# Side-chain swaps in a nanobody against a Halobiforma protein

The target was the halobacterial output domain-containing protein from Halobiforma.

Target sequence: MVTNDCDRSPDEPLLRTERRESESILQTLVRAIAAAEGVPAAELEALYESVDAGALAELLEHADRRGTEVRVGFTVGEYDVVASLEETMTVHVYDGQ

Starting nanobody, numbered sequentially along the chain: QVQLVESGGGLVQAGGSLRLSCAASGFIDGILAMAWYRQAPGKEREWVAAITIRGGTTRYADSVKGRFTISRDNAKNTVYLQMNSLKPEDTAVYYCNVNRRDDDYPVEVYWGQGTQVTVSA

Predicted complex (target, then binder):
């Protein structure tokens, strides 16, 4: 029995990814969302640089430069996304609703 | 392990229509999205369209917007690509693609064998 939203609590992510050393924070966010949507990250990257995700990435980059640990959640499309910035950056994507 | 089988390709004249199908089988739990890619001779494989399994959200490459429609049949784990107003530049091998979450939440990517679409002038 695996088709019911009640079987997937809001606490269980659809996917998890970690920032690669070669990626910016925005690229990590876009890659996570792109994987959930089934599209190439490149198709989304230009769009998100021109919307609120880009502004969020700039905020996280500022926190990263200061060495501040931060956890931020936001909604994009049908997803809830949580970015955690500690020793490394991790992104969890959840089914919104 | 997921197996993907494409069908519905063929030869059609410009302005015509075709409908591609991709059936997923095996360990299909955890599929997040299904997509179509295509590769024309001498070109890199390019993304065409995608649909999310949970929300049914669709996205299209600019080159096919308004002409192609992706849809799915929940009961059969099958995705379709309705291709209308076909042009010779749509000639390519079309591949089905699946993004699937594994138990530890990494994404695994699966590909079908492809189906040939040929659009004559």
């Amino acid at each position: 029995m695996v088709t019911n939203d009640c079987d997937r609590s809001p606490d269980e992510p659809l996917l998890r990814t970690e920032r690669r050393e070669s990626e910016s924070i925005l690229q990590t966010l876009v890659r996570a969302i792109a994987a959930a949507e089934g599209v190439p990250a490149a198709e989304l990257e230009a769009l998100y640089e021109s919307v609120d995700a880009g502004a969020l990435a700039e905020l996280l980059e500022h926190a990263d430069r200061r060495g501040t640990e931060v956890r931020v959640g936001f909604t994009v499309g049908e997803y809830d996304v949580v970015a955690s910035l500690e020793e490394t950056m991790t992104v969890h994507v959840y089914d919104g609703q | 392990q997921v197996q993907l089988v494409e069908s519905g390709g063929g030869l059609v004249q410009a302005g015509g229509s075709l409908r591609l199908s991709c059936a997923a089988s095996g360990f299909i739990d955890g599929i997040l999205a299904m997509a179509w890619y295509r590769q024309a001779p001498g070109k890199e494989r390019e993304w065409v369209a995608a649909i999310t399994i949970r929300g049914g959200t669709t996205r299209y490459a600019d080159s096919v917007k308004g002409r192609f429609t992706i849809s799915r049949d929940n009961a059969k784990n099958t995705v379709y690509l309705q291709m209308n107003s076909l042009k010779p530049e749509d000639t390519a091998v079309y591949y089905c693609n699946v993004n699937r979450r594994d138990d530890d939440y990494p994404v695994e990517v699966y590909w079908g064998q492809g189906t040939q679409v040929t659009v004559s002038a």

All structures and binding effects here came from computation, and none was measured.

Mutant 1. Introducing Y105F was predicted to leave binding to the target intact. Tyr105, in CDR3, had no stable target contact, and the phenylalanine only grazed target Arg16. The hydroxyl appeared dispensable in this pose, and the starting design remained the current lead.

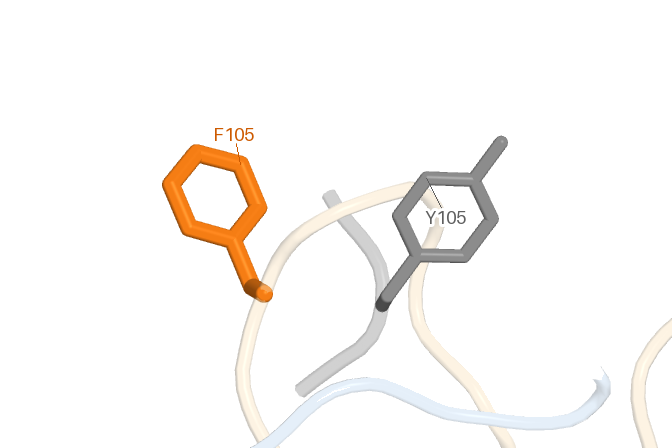
Y105F, with the old binder laid onto the new pose, the old side chain gray and the new one orange; target residues, blue in the close-ups, were too distant to be drawn. In every panel, a dashed line is a polar contact in that particular model; the discussion ignores those that don't recur across predictions.

Mutant 2. Our model suggested that G55H enhanced recognition of the target. Gly55, in CDR2, had only brushed target Glu78, whereas histidine packed against target Glu78, Asp95 and Gln97 and hydrogen-bonded to Asp95. A polar ring able to donate hydrogen bonds probably suited this acidic patch, even though binder Thr52 lost its bond to Glu78. This mutant became the current lead.

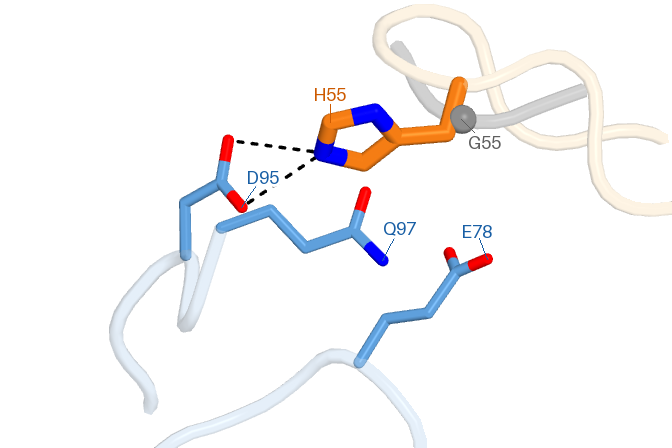
G55H with target Glu78, Asp95 and Gln97.

Mutant 3. D29S was likely neutral for binding, relative to the current lead. Asp29, in CDR1, had made marginal contact with target Asn4, and serine held no steady contact. The position seemed peripheral, and the swap was not kept.

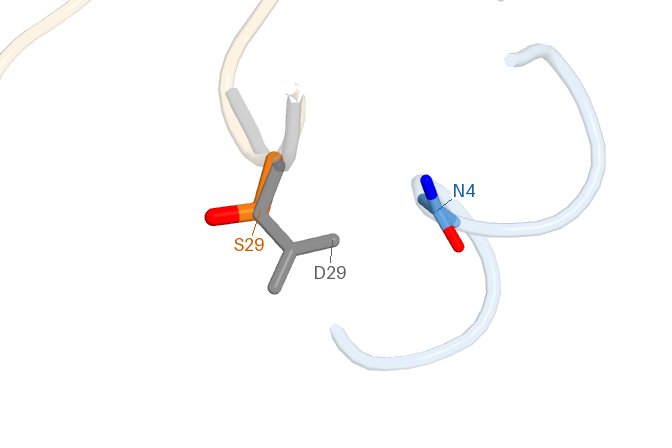
D29S with target Asn4.

Mutant 4. Introducing R101G was predicted to raise binding. Arg101, in CDR3, had hydrogen-bonded to the backbone of target Pro13 and packed against Leu14, while glycine only skimmed Leu14 and Leu15. Elsewhere, binder Thr52 regained its bond to target Glu78, and binder Tyr105 lost some packing. The contacts did not readily explain the gain. The arginine had sat near target Arg8 in the starting design, so shedding its charge or bulk may have helped. The current lead now carried G55H + R101G.

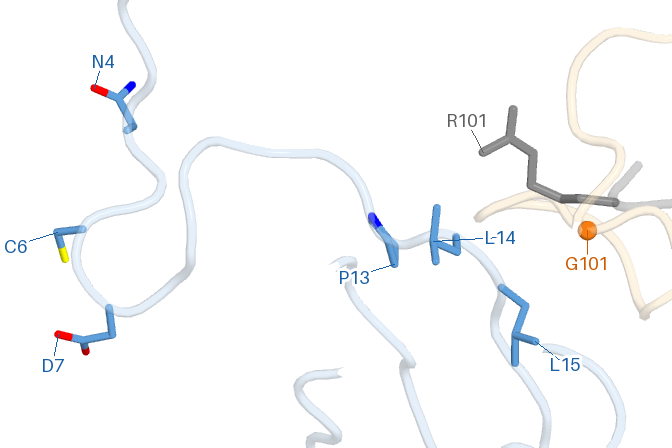
R101G with target Asn4, Cys6, Asp7, Pro13, Leu14 and Leu15.

Mutant 5. Our model suggested that D29S, tried on this new background, did not affect recognition. Neither residue held a target contact. Binder Asp103 gained a backbone hydrogen bond to target Arg16 without evident benefit, and the current lead stood.

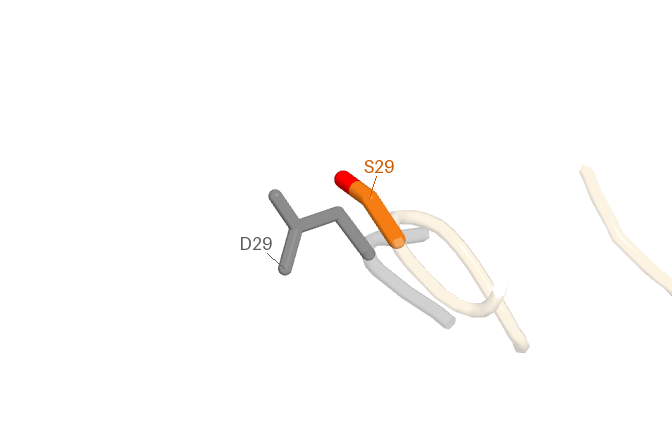
D29S, with no target residue near enough to be drawn.

Mutant 6. L32Q was likely to be strongly detrimental to binding, relative to the current lead. Leu32, in CDR1, had nestled against target Leu14, Leu15 and Ala36. Glutamine still reached Leu14 and Ala36 and added a hydrogen bond to the Leu14 backbone, but it lost Leu15. One bond probably could not repay the cost of placing a polar amide in a hydrophobic patch. The swap was dropped.

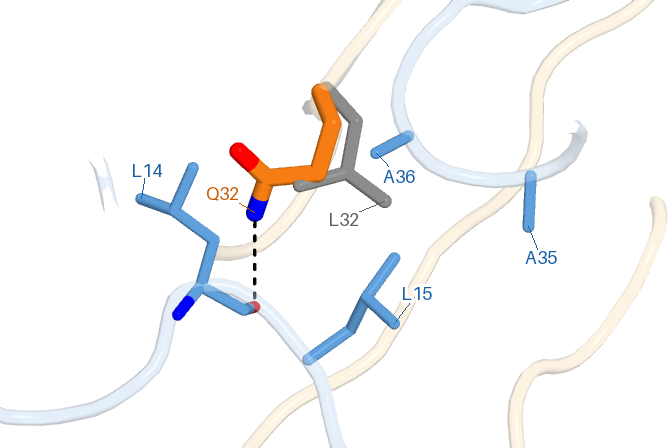
L32Q with target Leu14, Leu15, Ala35 and Ala36.

Mutant 7. Introducing L32G was predicted to lower binding. In place of the leucine's packing, glycine made only glancing contact with target Leu14, Ala36 and Tyr79. CDR2 contacts changed too, and binder His55 lost its bond to target Asp95. The penalty was smaller than with glutamine, suggesting that leaving this patch uncovered cost less than covering it with a polar group. Leu32 stayed.

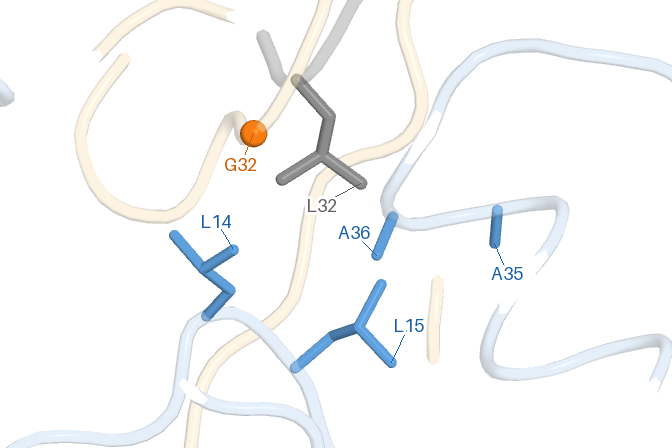
L32G with target Leu14, Leu15, Ala35 and Ala36.

Mutant 8. Our model suggested that P106R enhanced recognition. Pro106, in CDR3, had just grazed target Arg16. Arginine formed a salt bridge with target Glu18, although it also lay near the like-charged Arg16. The pose shifted, and binder Tyr105 gained packing on target Arg8 and Glu12 and a hydrogen bond to Glu12. The benefit could have come from the salt bridge, the reseated loop or both. The current lead became G55H + R101G + P106R.

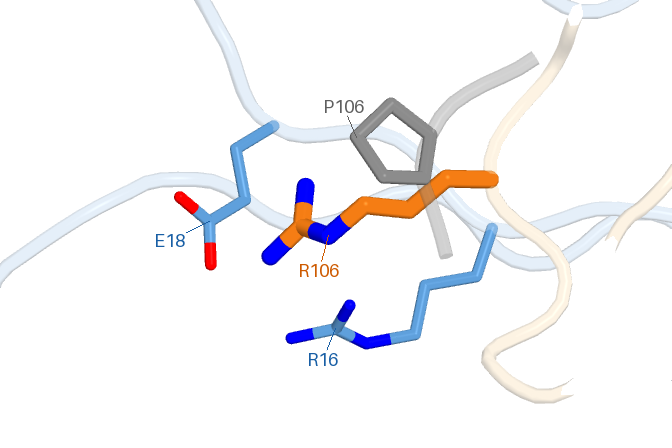
P106R with target Arg16 and Glu18.

Mutant 9. Compared with the current lead, N99L was likely to be highly detrimental to binding. Asn99, in CDR3, had hydrogen-bonded to the backbone of target Ala35, and leucine could only rest against that residue. Binder Leu32, Ala33 and Thr52 also lost contacts with target Ala36, Glu37 and Glu78, respectively. The amide probably satisfied a backbone group on the helix and helped seat the neighboring loops. Asn99 was retained.

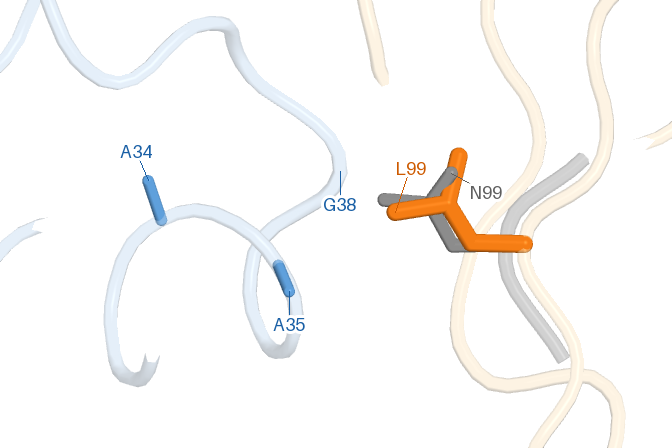
N99L with target Ala34, Ala35 and Gly38.

Mutant 10. Introducing D102N was expected to leave binding intact. Both aspartate and asparagine at this CDR3 position lay at the fringe of target Arg8, so the negative charge apparently contributed little. The current lead was unchanged.

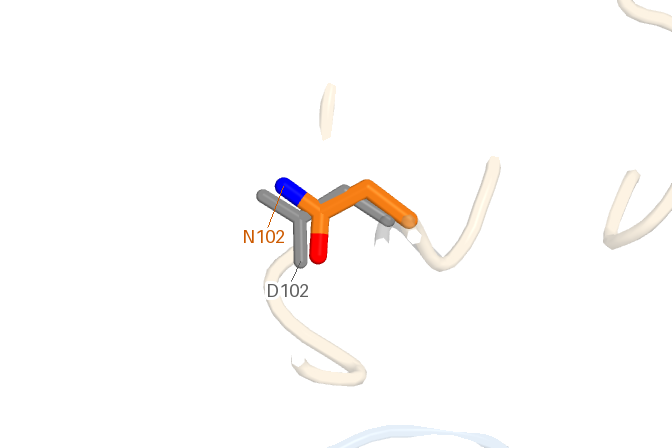
D102N, with no target residue near enough to be drawn.

Mutant 11. Our model suggested that G101S did not affect recognition. The Gly101 backbone had hydrogen-bonded to target Arg8, whereas serine bonded to the backbone of target Leu14. The bond from binder Thr52 to target Glu78 disappeared, as did the salt bridge from binder Arg106 to target Glu18, so that bridge may not have been essential. Either small, uncharged residue seemed acceptable at 101, and glycine stayed.

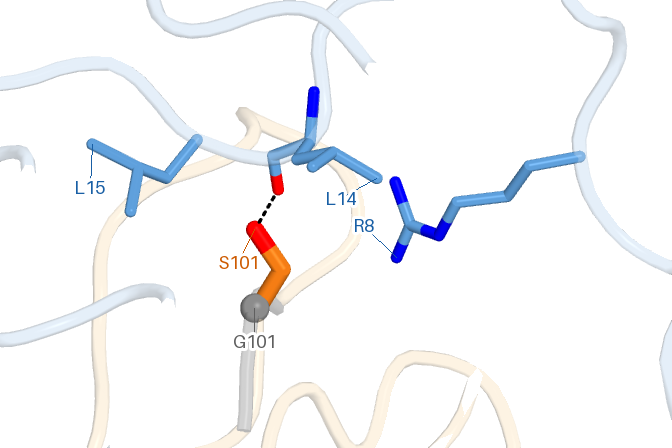
G101S with target Arg8, Leu14 and Leu15.

Mutant 12. T52F was likely detrimental to binding, relative to the current lead. Thr52, in CDR2, had packed against target Glu37 and hydrogen-bonded to Glu78. Phenylalanine gave up both and leaned on target Leu14 and Tyr79 instead. Since the Glu78 bond had vanished in other mutants without a predicted penalty, a bulky nonpolar ring beside two acidic residues may have been the larger problem. The swap was discarded.

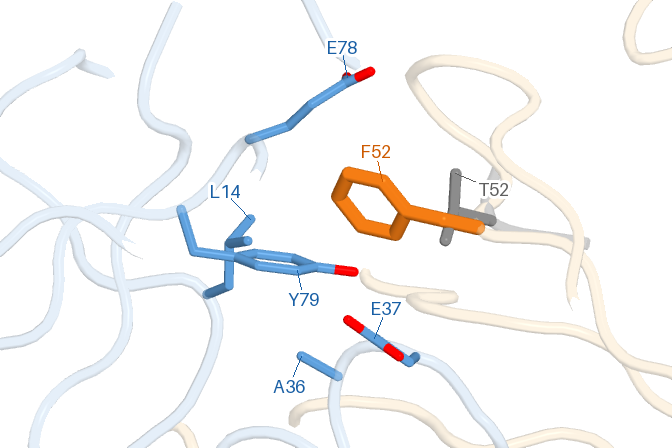
T52F with target Leu14, Ala36, Glu37, Glu78 and Tyr79.

Mutant 13. Introducing D29S into the current lead was again predicted to leave binding intact. Aspartate had no stable contact, and serine brushed target Asn4. Binder Met34, Ile53 and Asn74 picked up contacts with target Met1, but a chain end is often mobile, and these seemed to add little. Asp29 remained.

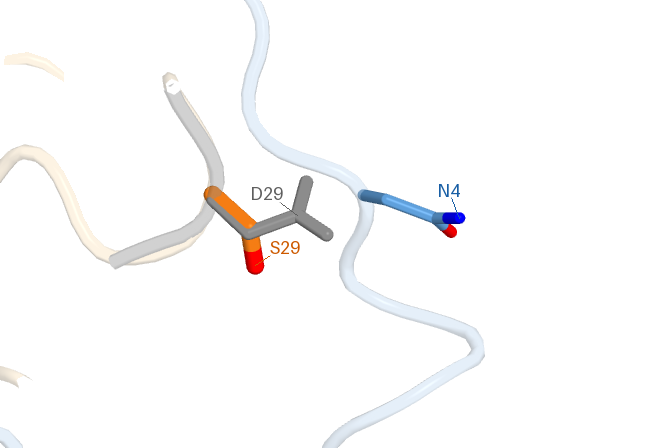
D29S with target Asn4.

Mutant 14. Our model suggested that Y105H made no appreciable difference to recognition. By now Tyr105 packed against target Arg8, Glu12, Pro13 and Leu15, hydrogen-bonded to Glu12 and paired backbone to backbone with Arg16. Histidine preserved all but the Arg8 contact and added a bond to the Pro13 backbone, while binder Gly101 lost its bond to target Arg8. Either polar ring appeared to serve, and the current lead kept tyrosine.

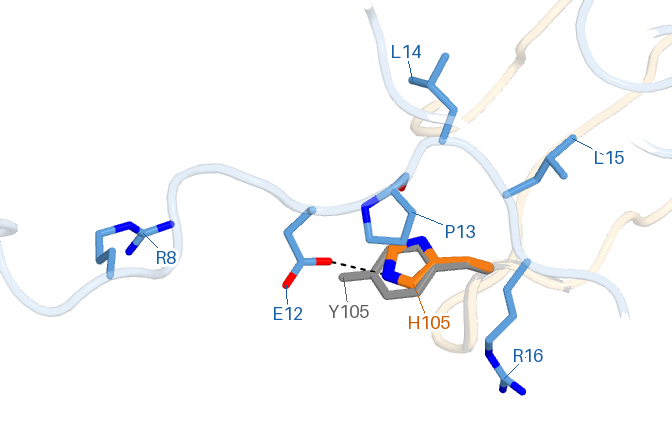
Y105H with target Arg8, Glu12, Pro13, Leu14, Leu15 and Arg16.

Mutant 15. A33H was likely to impair binding, compared with the current lead. Ala33, in CDR1, had sat against target Glu37, and histidine touched both Glu37 and Gly38. However, binder framework residue Tyr37 lost its packing on target Pro40, and binder Gly101 lost its bond to target Arg8. The larger ring probably nudged the nanobody out of a close fit. Ala33 was kept.

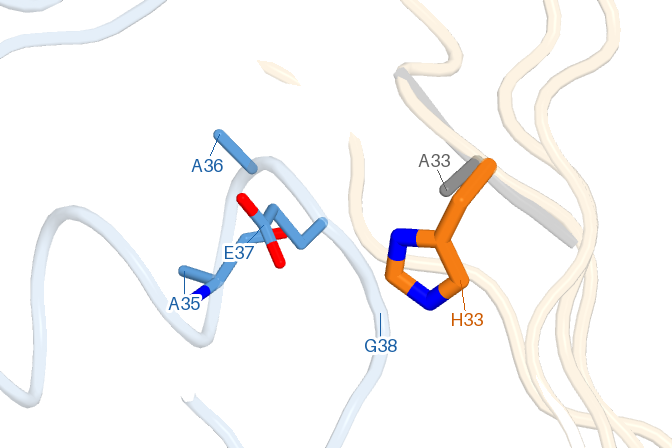
A33H with target Ala35, Ala36, Glu37 and Gly38.

Mutant 16. Introducing T57N was predicted to leave binding intact. Threonine and asparagine at this CDR2 position both hydrogen-bonded to target Glu78. Binder His55 gained a bond to target Gln97 while binder Thr52 lost its own to Glu78, apparently an even trade. The swap was not adopted.

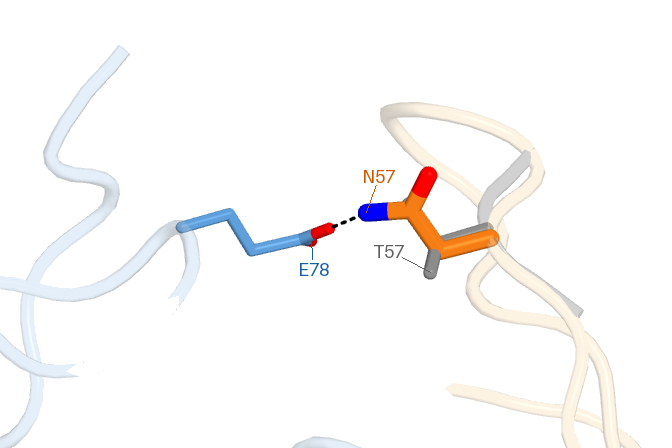
T57N with target Glu78.

The best design overall was G55H + R101G + P106R. It was predicted to bind far better than the starting nanobody, and its interface was modelled with confidence.

Final sequence: QVQLVESGGGLVQAGGSLRLSCAASGFIDGILAMAWYRQAPGKEREWVAAITIRHGTTRYADSVKGRFTISRDNAKNTVYLQMNSLKPEDTAVYYCNVNRGDDDYRVEVYWGQGTQVTVSA

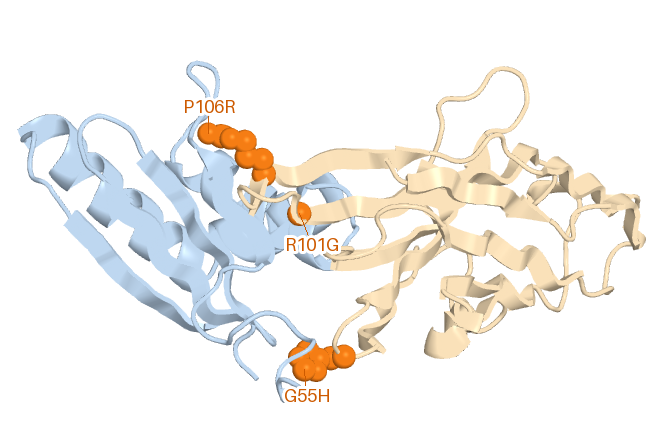
The final complex, with the target pale blue, the binder pale orange and the side chains that differ from the start as orange spheres.

The predictions favored a hydrophobic side chain at binder position 32, covering target Leu14, Leu15 and Ala36, and a hydrogen-bonding asparagine at 99, facing the backbone of target Ala35. Near target Glu37, they preferred the compact Ala33 and Thr52 to larger rings. The target's acidic patch around Glu78 and Asp95 suited hydrogen-bond donors, with histidine at 55 and threonine or asparagine at 57. In CDR3, the favored residues were glycine or serine at 101, a polar ring at 105 against target Glu12, Pro13 and Leu15, and arginine at 106 near target Glu18.

Other binder contacts went untested. Arg54 and Arg59 formed salt bridges with target Asp95 and Glu37, respectively, Tyr37 and Trp47 packed around target Pro40, and Val107 lay against target Leu15 and Ala35. The swaps tried at binder positions 29 and 102 mattered little. The predictions argued most strongly against a polar amide at 32 or a leucine at 99, and also against glycine at 32, bulky rings at 33 or 52, and arginine at 101.